The target is anaphase-promoting complex subunit 10 from Macrostomum lignano, possibly a single domain of that protein. Its binding site centers on neighboring strands, bordered by short helices and loops, and mixes hydrophobic with polar side chains.

Target sequence: MKLKAQPDYDTQRDEKEGRLRDVSDQAIWWLSSCKPGYGVQNLMSDSLATYWQSDGPQPHLVNIQFRRKTAVCSLCVYVDFKQDESYTPSKLAVKAGNHFQDLEEVESVELLEPSGWVVIDLRSGGRPRRAFILQLVVLANHQNGRDTHLRRIKVLSLAAGGGSGVGDSQQGGGASSLAIFDKIR

The binder is a nanobody, numbered sequentially along its chain and not by an antibody scheme.

Starting sequence: EVQLVESGGGLVQAGGFLRLSCELRGSISSTDPVAWFRQAPGKEREFVAGMGVRSFYAEFVKGRFTISRDNAKSTVYLQMSSLKPEDTAIYFCARPGPGGGDFFTGDFAYWGRGTQVTVSS

The predicted pose of the binder on its target:
């Protein structure tokens, strides 16, 4: 439930090493609200200096819908209390499912003055969670802030022959090695 | 206050092309996703193409249709080529509401009135 941000976490190491893949570009994203110029493109940008800023009613939502049912391992969220103060989330929930009407809360996290990557494990029984839809819910901000900032989101899935297309040649089928996330956690 | 207005439909011979337009009015971010759906007589409405930051296409139209966006004109286009009689339908543009929806099945809050596309053999 309580997670700490990891300022030194290198989300790209597992991607560069071919174990995990950010599948954000395989989904349609939309937000419950955003200030003009502070929307989804900032959540998908490699820049950590830009951010999504909400401007509507709580709770604030990030909706992520994949074209195909996708096996997801984690949701990585970059937050920075040192810069964002009252815009920084203090409580998040992740919902997942196949249709909007059957979304279930699969994880809930509390954050205390986080700065860095918050890695939210989405696996079920140690295995990647298969879903069409992920919804990130910002339930509360620090200092009772009304609006929220998030600076980047990655959705990590199995990589390296996500179908083991490279022939099952290493680490027990490559892209199926979820033990990598266990080490990070 | 959100309105979507389609135009550009019409009658065209098989193998022809059309460009559909969807004008977005009201409080619309340049990154809000917009989708095209179609409905032929006696059939369920089906996803054709969608665009947010990236574009997505139904398998049956991939390669023949291109979705694009002109933010200065608040307009999303569907460029249709190599049209077949099976493409005959009413084409709608739509977007999801803030609290959710189903982008690929069209459980959306905001819909245009549609524009008829008829492809003769």
């Amino acid at each position: 439930m309580k997670l700490k941000a990891q300022p030194d976490y290198d989300t790209q190491r597992d991607e560069k090493e071919g174990r995990l893949r950010d599948v954000s570009d395989q989904a349609i994203w939309w937000l419950s609200s955003c200030k003009p110029g502070y929307g989804v493109q900032n959540l998908m940008s490699d820049s950590l200096a830009t951010y999504w800023q909400s401007d509507g009613p709580q709770p604030h939502l990030v909706n992520i819908q994949f074209r195909r049912k996708t096996a997801v391992c984690s949701l990585c969220v970059y937050v920075d209390f040192k810069q964002d103060e009252s815009y920084t989330p203090s409580k998040l929930a992740v919902k997942a499912g196949n249709h909007f009407q059957d979304l279930e809360e699969v994880e809930s996290v509390e954050l205390l003055e986080p700065s860095g990557w918050v890695v939210i494990d989405l696996r079920s029984g140690g295995r990647p969670r298969r879903a069409f839809i992920l919804q990130l819910v910002v339930l509360a901000n620090h200092q009772n802030g009304r609006d929220t900032h998030l600076r980047r989101i990655k959705v990590l899935s199995l990589a390296a022959g996500g179908g083991s297309g490279v022939g099952d040649s290493q680490q027990g089928g490559g892209a199926s090695s979820l033990a990598i996330f266990d080490k990070i956690r | 206050e959100v309105q979507l207005v389609e135009s550009g439909g019409g009658l065209v011979q098989a193998g022809g092309f059309l460009r559909l337009s969807c004008e977005l009015r009201g409080s619309i971010s340049s990154t809000d996703p917009v989708a095209w759906f179609r409905q032929a007589p006696g059939k369920e409405r089906e996803f054709v193409a969608g665009m947010g930051v990236r574009s997505f296409y139904a398998e049956f139209v991939k390669g023949r249709f291109t979705i694009s966006r002109d933010n200065a004109k608040s307009t999303v286009y569907l460029q249709m080529s190599s049209l077949k009689p099976e493409d005959t339908a009413i084409y709608f543009c739509a977007r999801p509401g803030p609290g959710g929806g189903d982008f690929f099945t069209g459980d959306f809050a905001y819909w245009g009135r549609g524009t008829q596309v008829t492809v003769s053999s």

At the start, all three binder CDR loops reach the site, meeting target residues that include I28, W30, Q65 and R67. All structures and changes in binding described here are computed predictions, unconfirmed by measurement. Each candidate is made from and compared with the best design so far, called the template. Substitutions always refer to the binder.

## Candidate 1: P98Y

Binder P98, in CDR3, rests against target S32. With tyrosine there, the candidate ranks about level with the template, which stays. Y98 keeps the contact, and binder R54 gains a hydrogen bond to the backbone of target D25. The larger ring finds no new partner, which may explain the lack of benefit.

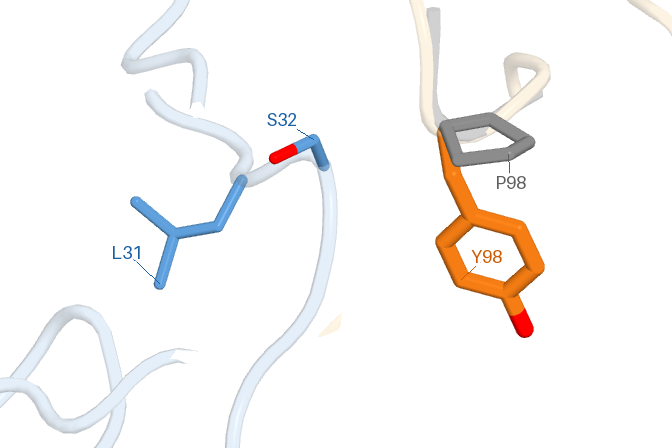
P98Y near target L31 and S32, with the old binder laid onto the new pose; close-ups show old side chains in gray, new ones in orange and target residues in blue. Dashes in these pictures mark polar contacts in a single prediction; some don't hold up in repeat predictions, and the text doesn't count them.

## Candidate 2: P98V

Valine replaces the same proline beside target S32. This candidate ranks lower and is dropped. V98 still meets S32, but binder G97 loses its backbone hydrogen bond to target W30. Since tyrosine is tolerated, the likely problem is valine's branching close to the backbone, more than the loss of proline.

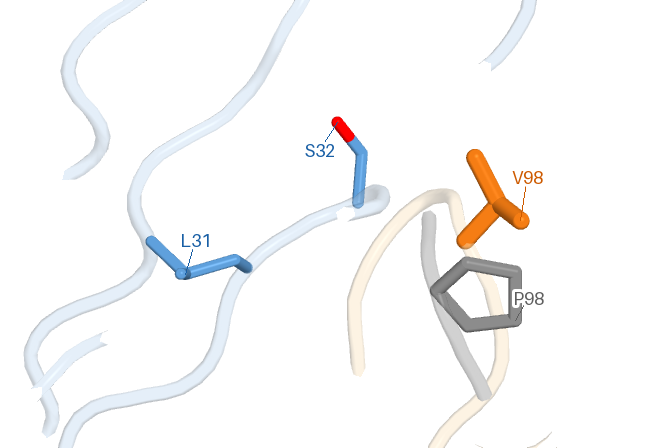
P98V with target L31 and S32.

## Candidate 3: F56S

In CDR2, binder F56 lies across target Q26, A27 and I28. Serine here is predicted to weaken binding greatly. No reliable pose emerges, probably because a small polar side chain cannot cover the surface that the ring does.

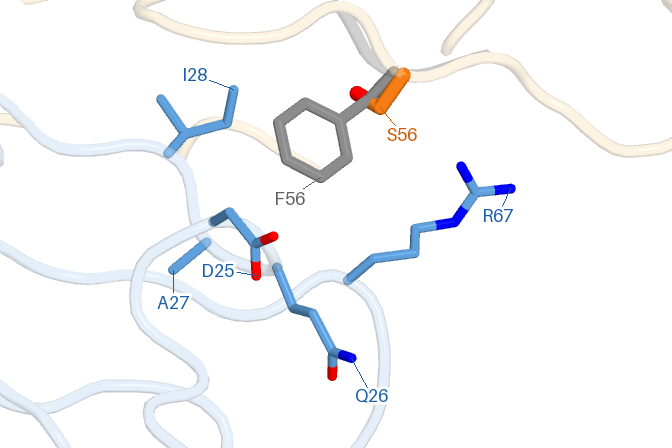
F56S laid onto the template's pose, with target D25, Q26, A27, I28 and R67.

## Candidate 4: G99H

Binder G99, in CDR3, only grazes target L61, N63, F100 and Q135. The histidine candidate is superior by the score and becomes the template. H99 settles against L61, apparently filling space that glycine leaves empty. The bond from binder R54 to the target D25 backbone also appears, but it brought no gain in candidate 1, so the new packing is the likelier cause.

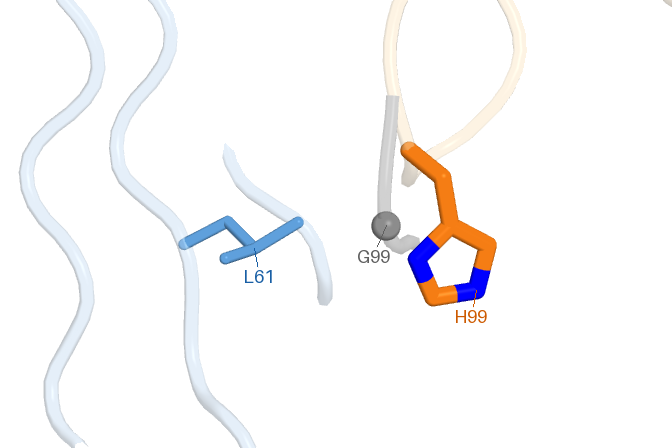
G99H with target L61.

## Candidate 5: P33Y

Binder P33, in CDR1, contacts target I28 and W30. Tyrosine ranks far worse and is discarded. Y33 retains only I28, and the pose moves. Binder S30 forms a backbone bond with target L31, binder T31 trades target Q41 for W30, and binder F103 leans on target Q65. CDR3, however, loses both the H99 contact with target L61 and a backbone bond from P98 to target N63. The ring seems too large for the space proline occupies.

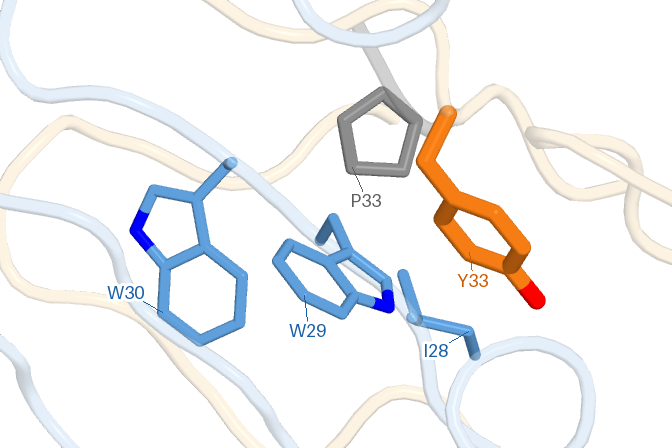
P33Y with target I28, W29 and W30.

## Candidate 6: S29R/F56E/Y57F

In this template, binder S29 skims target C34, F56 sits against target I28 and R67, and the Y57 backbone bonds to R67. The combination is far inferior by the score. E56 keeps I28 and forms a salt bridge with R67, F57 preserves the backbone bond, and R29 just brushes target C34 and D55. The binder loses its T31 contact with target Q41 and its CDR3 backbone bonds to target W30 and N63. Removing the F56 ring is a plausible cause, given candidate 3, but is not isolated here.

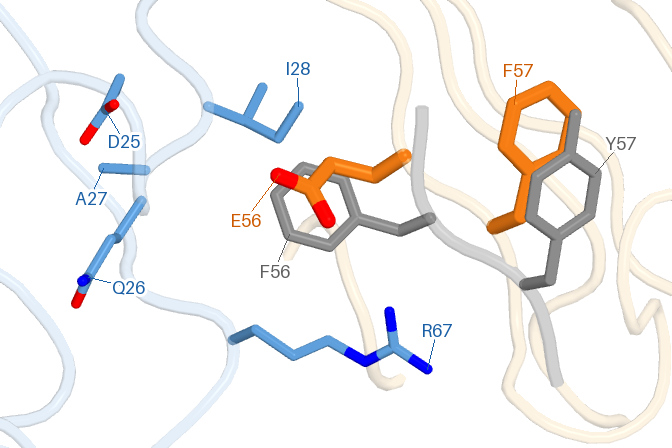
F56E/Y57F with target D25, Q26, A27, I28 and R67.

## Candidate 7: G52N

Binder G52, in CDR2, has marginal contact with target I28. Asparagine leaves the ranking essentially unchanged, and the template stands. N52 presses on I28 and bonds to the target W29 backbone, while binder V53 and F104 gain contacts with target Q41 and F66, respectively. These gains appear to be offset by losing the bonds to target D25 and N63 and the binder F56 contact with target R67.

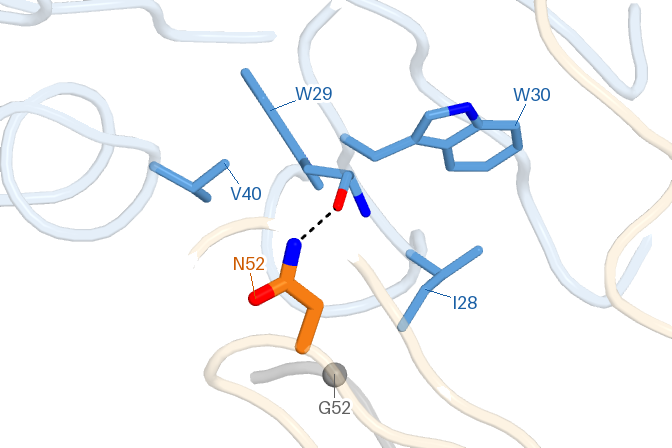
G52N with target I28, W29, W30 and V40.

## Candidate 8: A58I/E59Y/G100A

In CDR2, binder A58 grazes target R67 and E59 contacts target L178. In CDR3, binder G100 lightly meets target W30, N63 and F100. The candidate ranks far lower, and its pose is unresolved. All three substitutions add bulk, so crowding is possible, but none can be singled out.

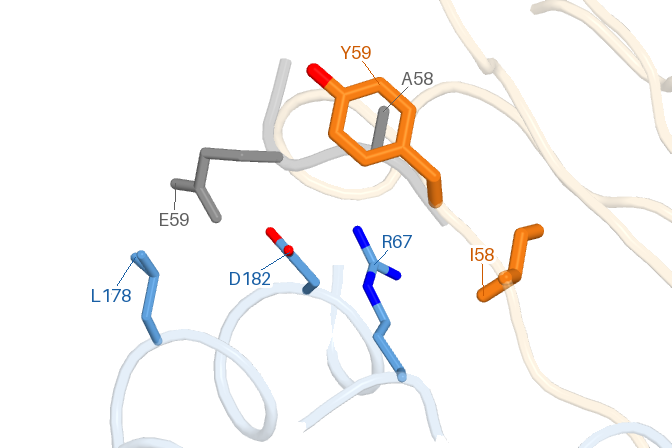
E59Y/A58I laid onto the template's pose, with target R67, L178 and D182.

## Candidate 9: R54K/A58G/D102N

Binder R54 lies against target D25 and bonds to its backbone, A58 is at the edge of target R67, and D102 hydrogen-bonds to target Q65. Together, the substitutions are predicted to weaken binding and are not kept. K54 and N102 make only faint contacts without either hydrogen bond, G58 remains marginal, and binder F56 leaves R67. Even chemically conservative changes can thus remove specific contacts, although their separate effects are unknown.

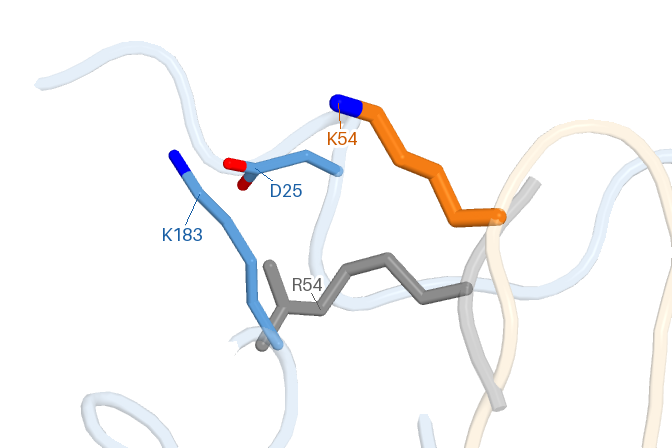
R54K with target D25 and K183.

## Candidate 10: P33M/A58I/G101L

Binder P33 meets target I28 and W30, A58 skims target R67, and G101 skims target W30, Q65 and F100. This set ranks much worse and yields no dependable pose. Enlarging position 33 fared poorly in candidate 5, and A58I also occurs in candidate 8. Either could be responsible, as could leucine in the glycine-rich CDR3.

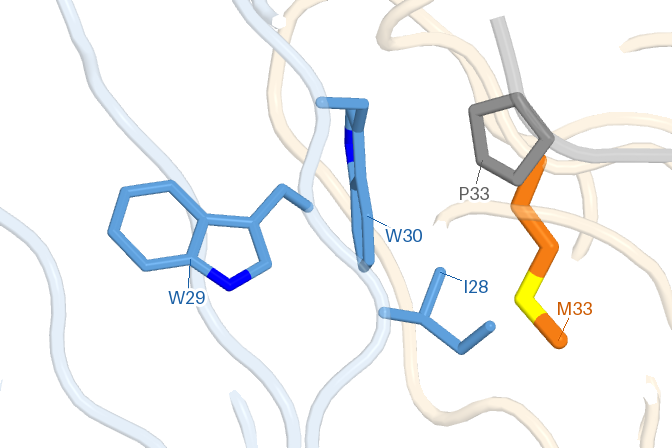
P33M laid onto the template's pose, with target I28, W29 and W30.

## Candidate 11: E59R/H99S/G101S

Binder E59 contacts target L178, H99 contacts target L61, and G101 lies loosely beside target W30, Q65 and F100. The result is inferior by the score, so the template remains. The pose changes, R59 has no consistent partner, and binder Y57 loses its backbone bond to target R67. S101 stays peripheral, while S99 exchanges the L61 contact for a backbone bond to target Q135. That lost packing may contribute, in line with candidate 4.

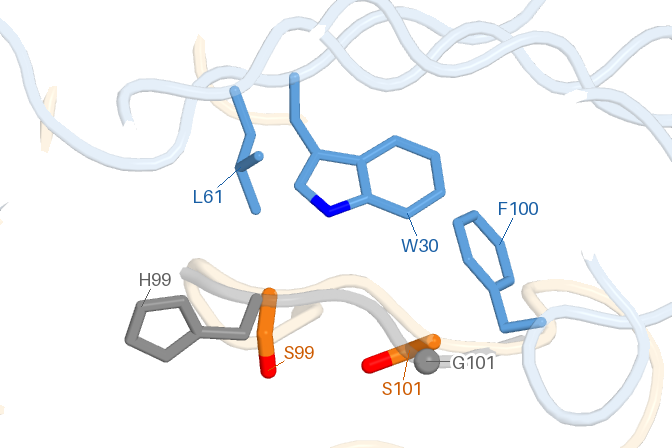
H99S/G101S with target W30, L61 and F100.

## Candidate 12: G52K

Lysine replaces binder G52, which grazes target I28. A large loss of binding is predicted, and the complex cannot be modelled with confidence. The position accommodates asparagine, so a longer, charged side chain probably fits poorly beside this hydrophobic residue.

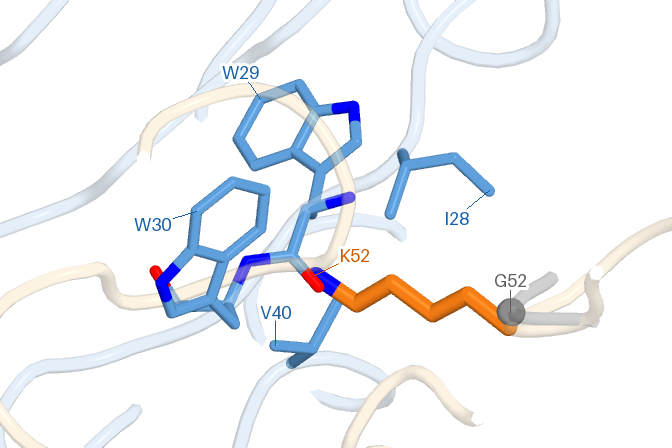
G52K laid onto the template's pose, with target I28, W29, W30 and V40.

## Candidate 13: F56A

Alanine replaces binder F56, which spans target I28 and R67. The candidate ranks far below the template and has no reliable pose. Since nonpolar alanine fares poorly just as serine does, the position appears to need the ring's broad surface.

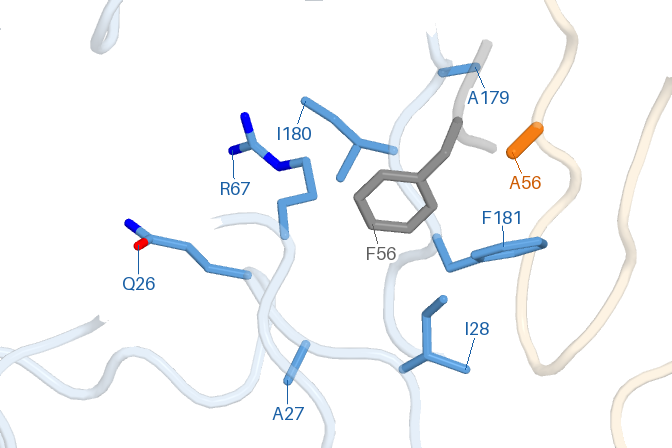
F56A laid onto the template's pose, with target Q26, A27, I28, R67, A179, I180 and F181.

## Candidate 14: R54F

Binder R54, in CDR2, contacts target D25 and bonds to its backbone. Phenylalanine is predicted to strengthen binding greatly, and this candidate becomes the template. F54 gives up the hydrogen bond and lies against target S24 and D25. Although D25 is acidic, this helical edge evidently suits a flat hydrophobic ring better than a flexible, positively charged chain.

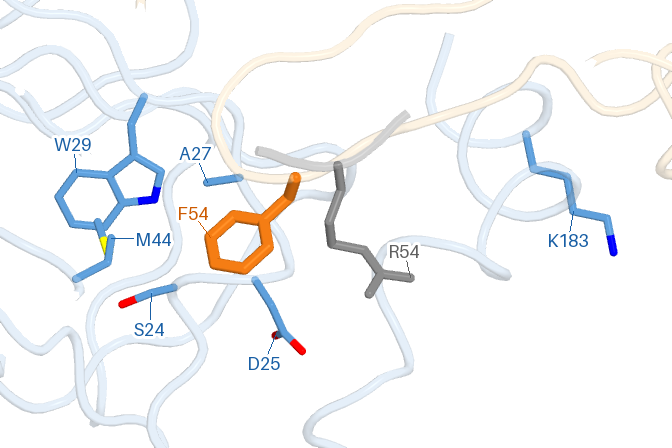
R54F with target S24, D25, A27, W29, M44 and K183.

## Candidate 15: S55W/G97W/P98D

Binder S55 has no stable target contact. Binder G97 and P98 make backbone bonds to target W30 and N63, respectively, and P98 also touches target S32. The candidate ranks higher, and all three substitutions are carried forward. W97 and D98 preserve those interactions, and W55 still lacks a partner. In an adjusted pose, binder framework residue F47 reaches target R67, and binder H99 adds contact with target S32 and a backbone bond to target Q135. Binder T31 and V53 release target Q41 and M44, respectively. The benefit may come from this repositioning, but cannot be assigned to one substitution.

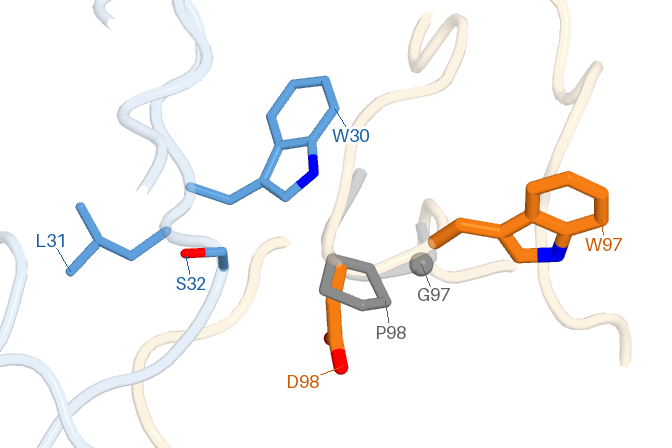
P98D/G97W with target W30, L31 and S32.

## Candidate 16: F104H

Binder F104, in CDR3, contacts target I28, Q65, F66 and R67. Histidine proves far inferior by the score, with no credible pose, and is rejected. Its smaller, more polar ring probably cannot replace the hydrophobic packing across these residues.

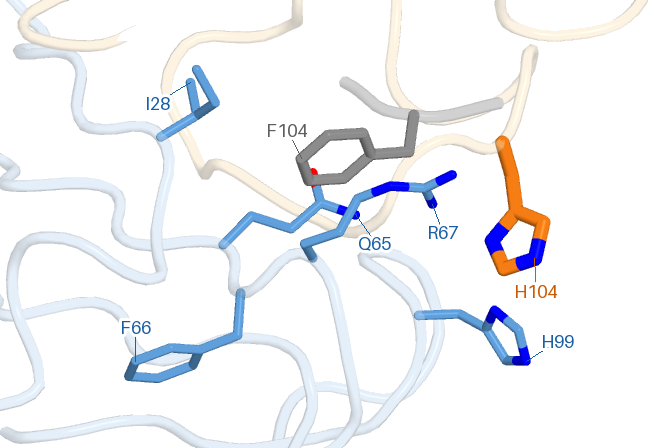
F104H laid onto the template's pose, with target I28, Q65, F66, R67 and H99.

## Overall design

The best design is candidate 15, which carries R54F/S55W/G97W/P98D/G99H and ranks far higher than the start.

Final sequence: EVQLVESGGGLVQAGGFLRLSCELRGSISSTDPVAWFRQAPGKEREFVAGMGVFWFYAEFVKGRFTISRDNAKSTVYLQMSSLKPEDTAIYFCARPWDHGGDFFTGDFAYWGRGTQVTVSS

Its interface is predicted with confidence. In this model, binder F54 also reaches target W29 and M44, and binder F108 meets target F100 and Q101.

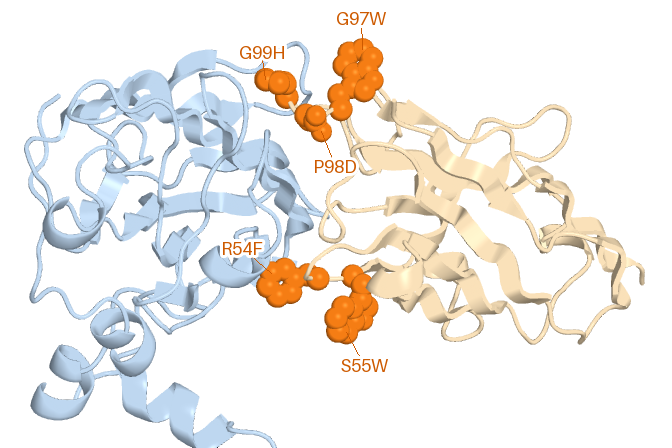
The whole final complex, with the target in pale blue, the binder in pale orange and side chains that differ from the start as orange spheres.

## What the predictions favor

The predictions favor aromatic coverage of the target surface around I28 and W30. Binder F56 and F104 both meet I28 and R67, and every tested replacement of either ranks far lower. Binder F103 and the compact P33 cover I28 and W30. At the margins, phenylalanine is favored at binder position 54, against target S24, D25, W29 and M44, and histidine at position 99, against target L61.

Polar recognition comes mostly from the binder's CDR3 backbone, which bonds to target W30, N63, Q65 and Q135, with binder D102 adding a bond to Q65. Binder W55, W97 and D98 are supported only as a set.

The predictions argue against small or polar residues at binder position 56, histidine at 104, bulk at 33, lysine at 52 and valine at 98. An added hydrogen bond or salt bridge does not by itself improve the ranking. The clearest predicted gains come from placing a ring against an underused part of the site while preserving the central contacts.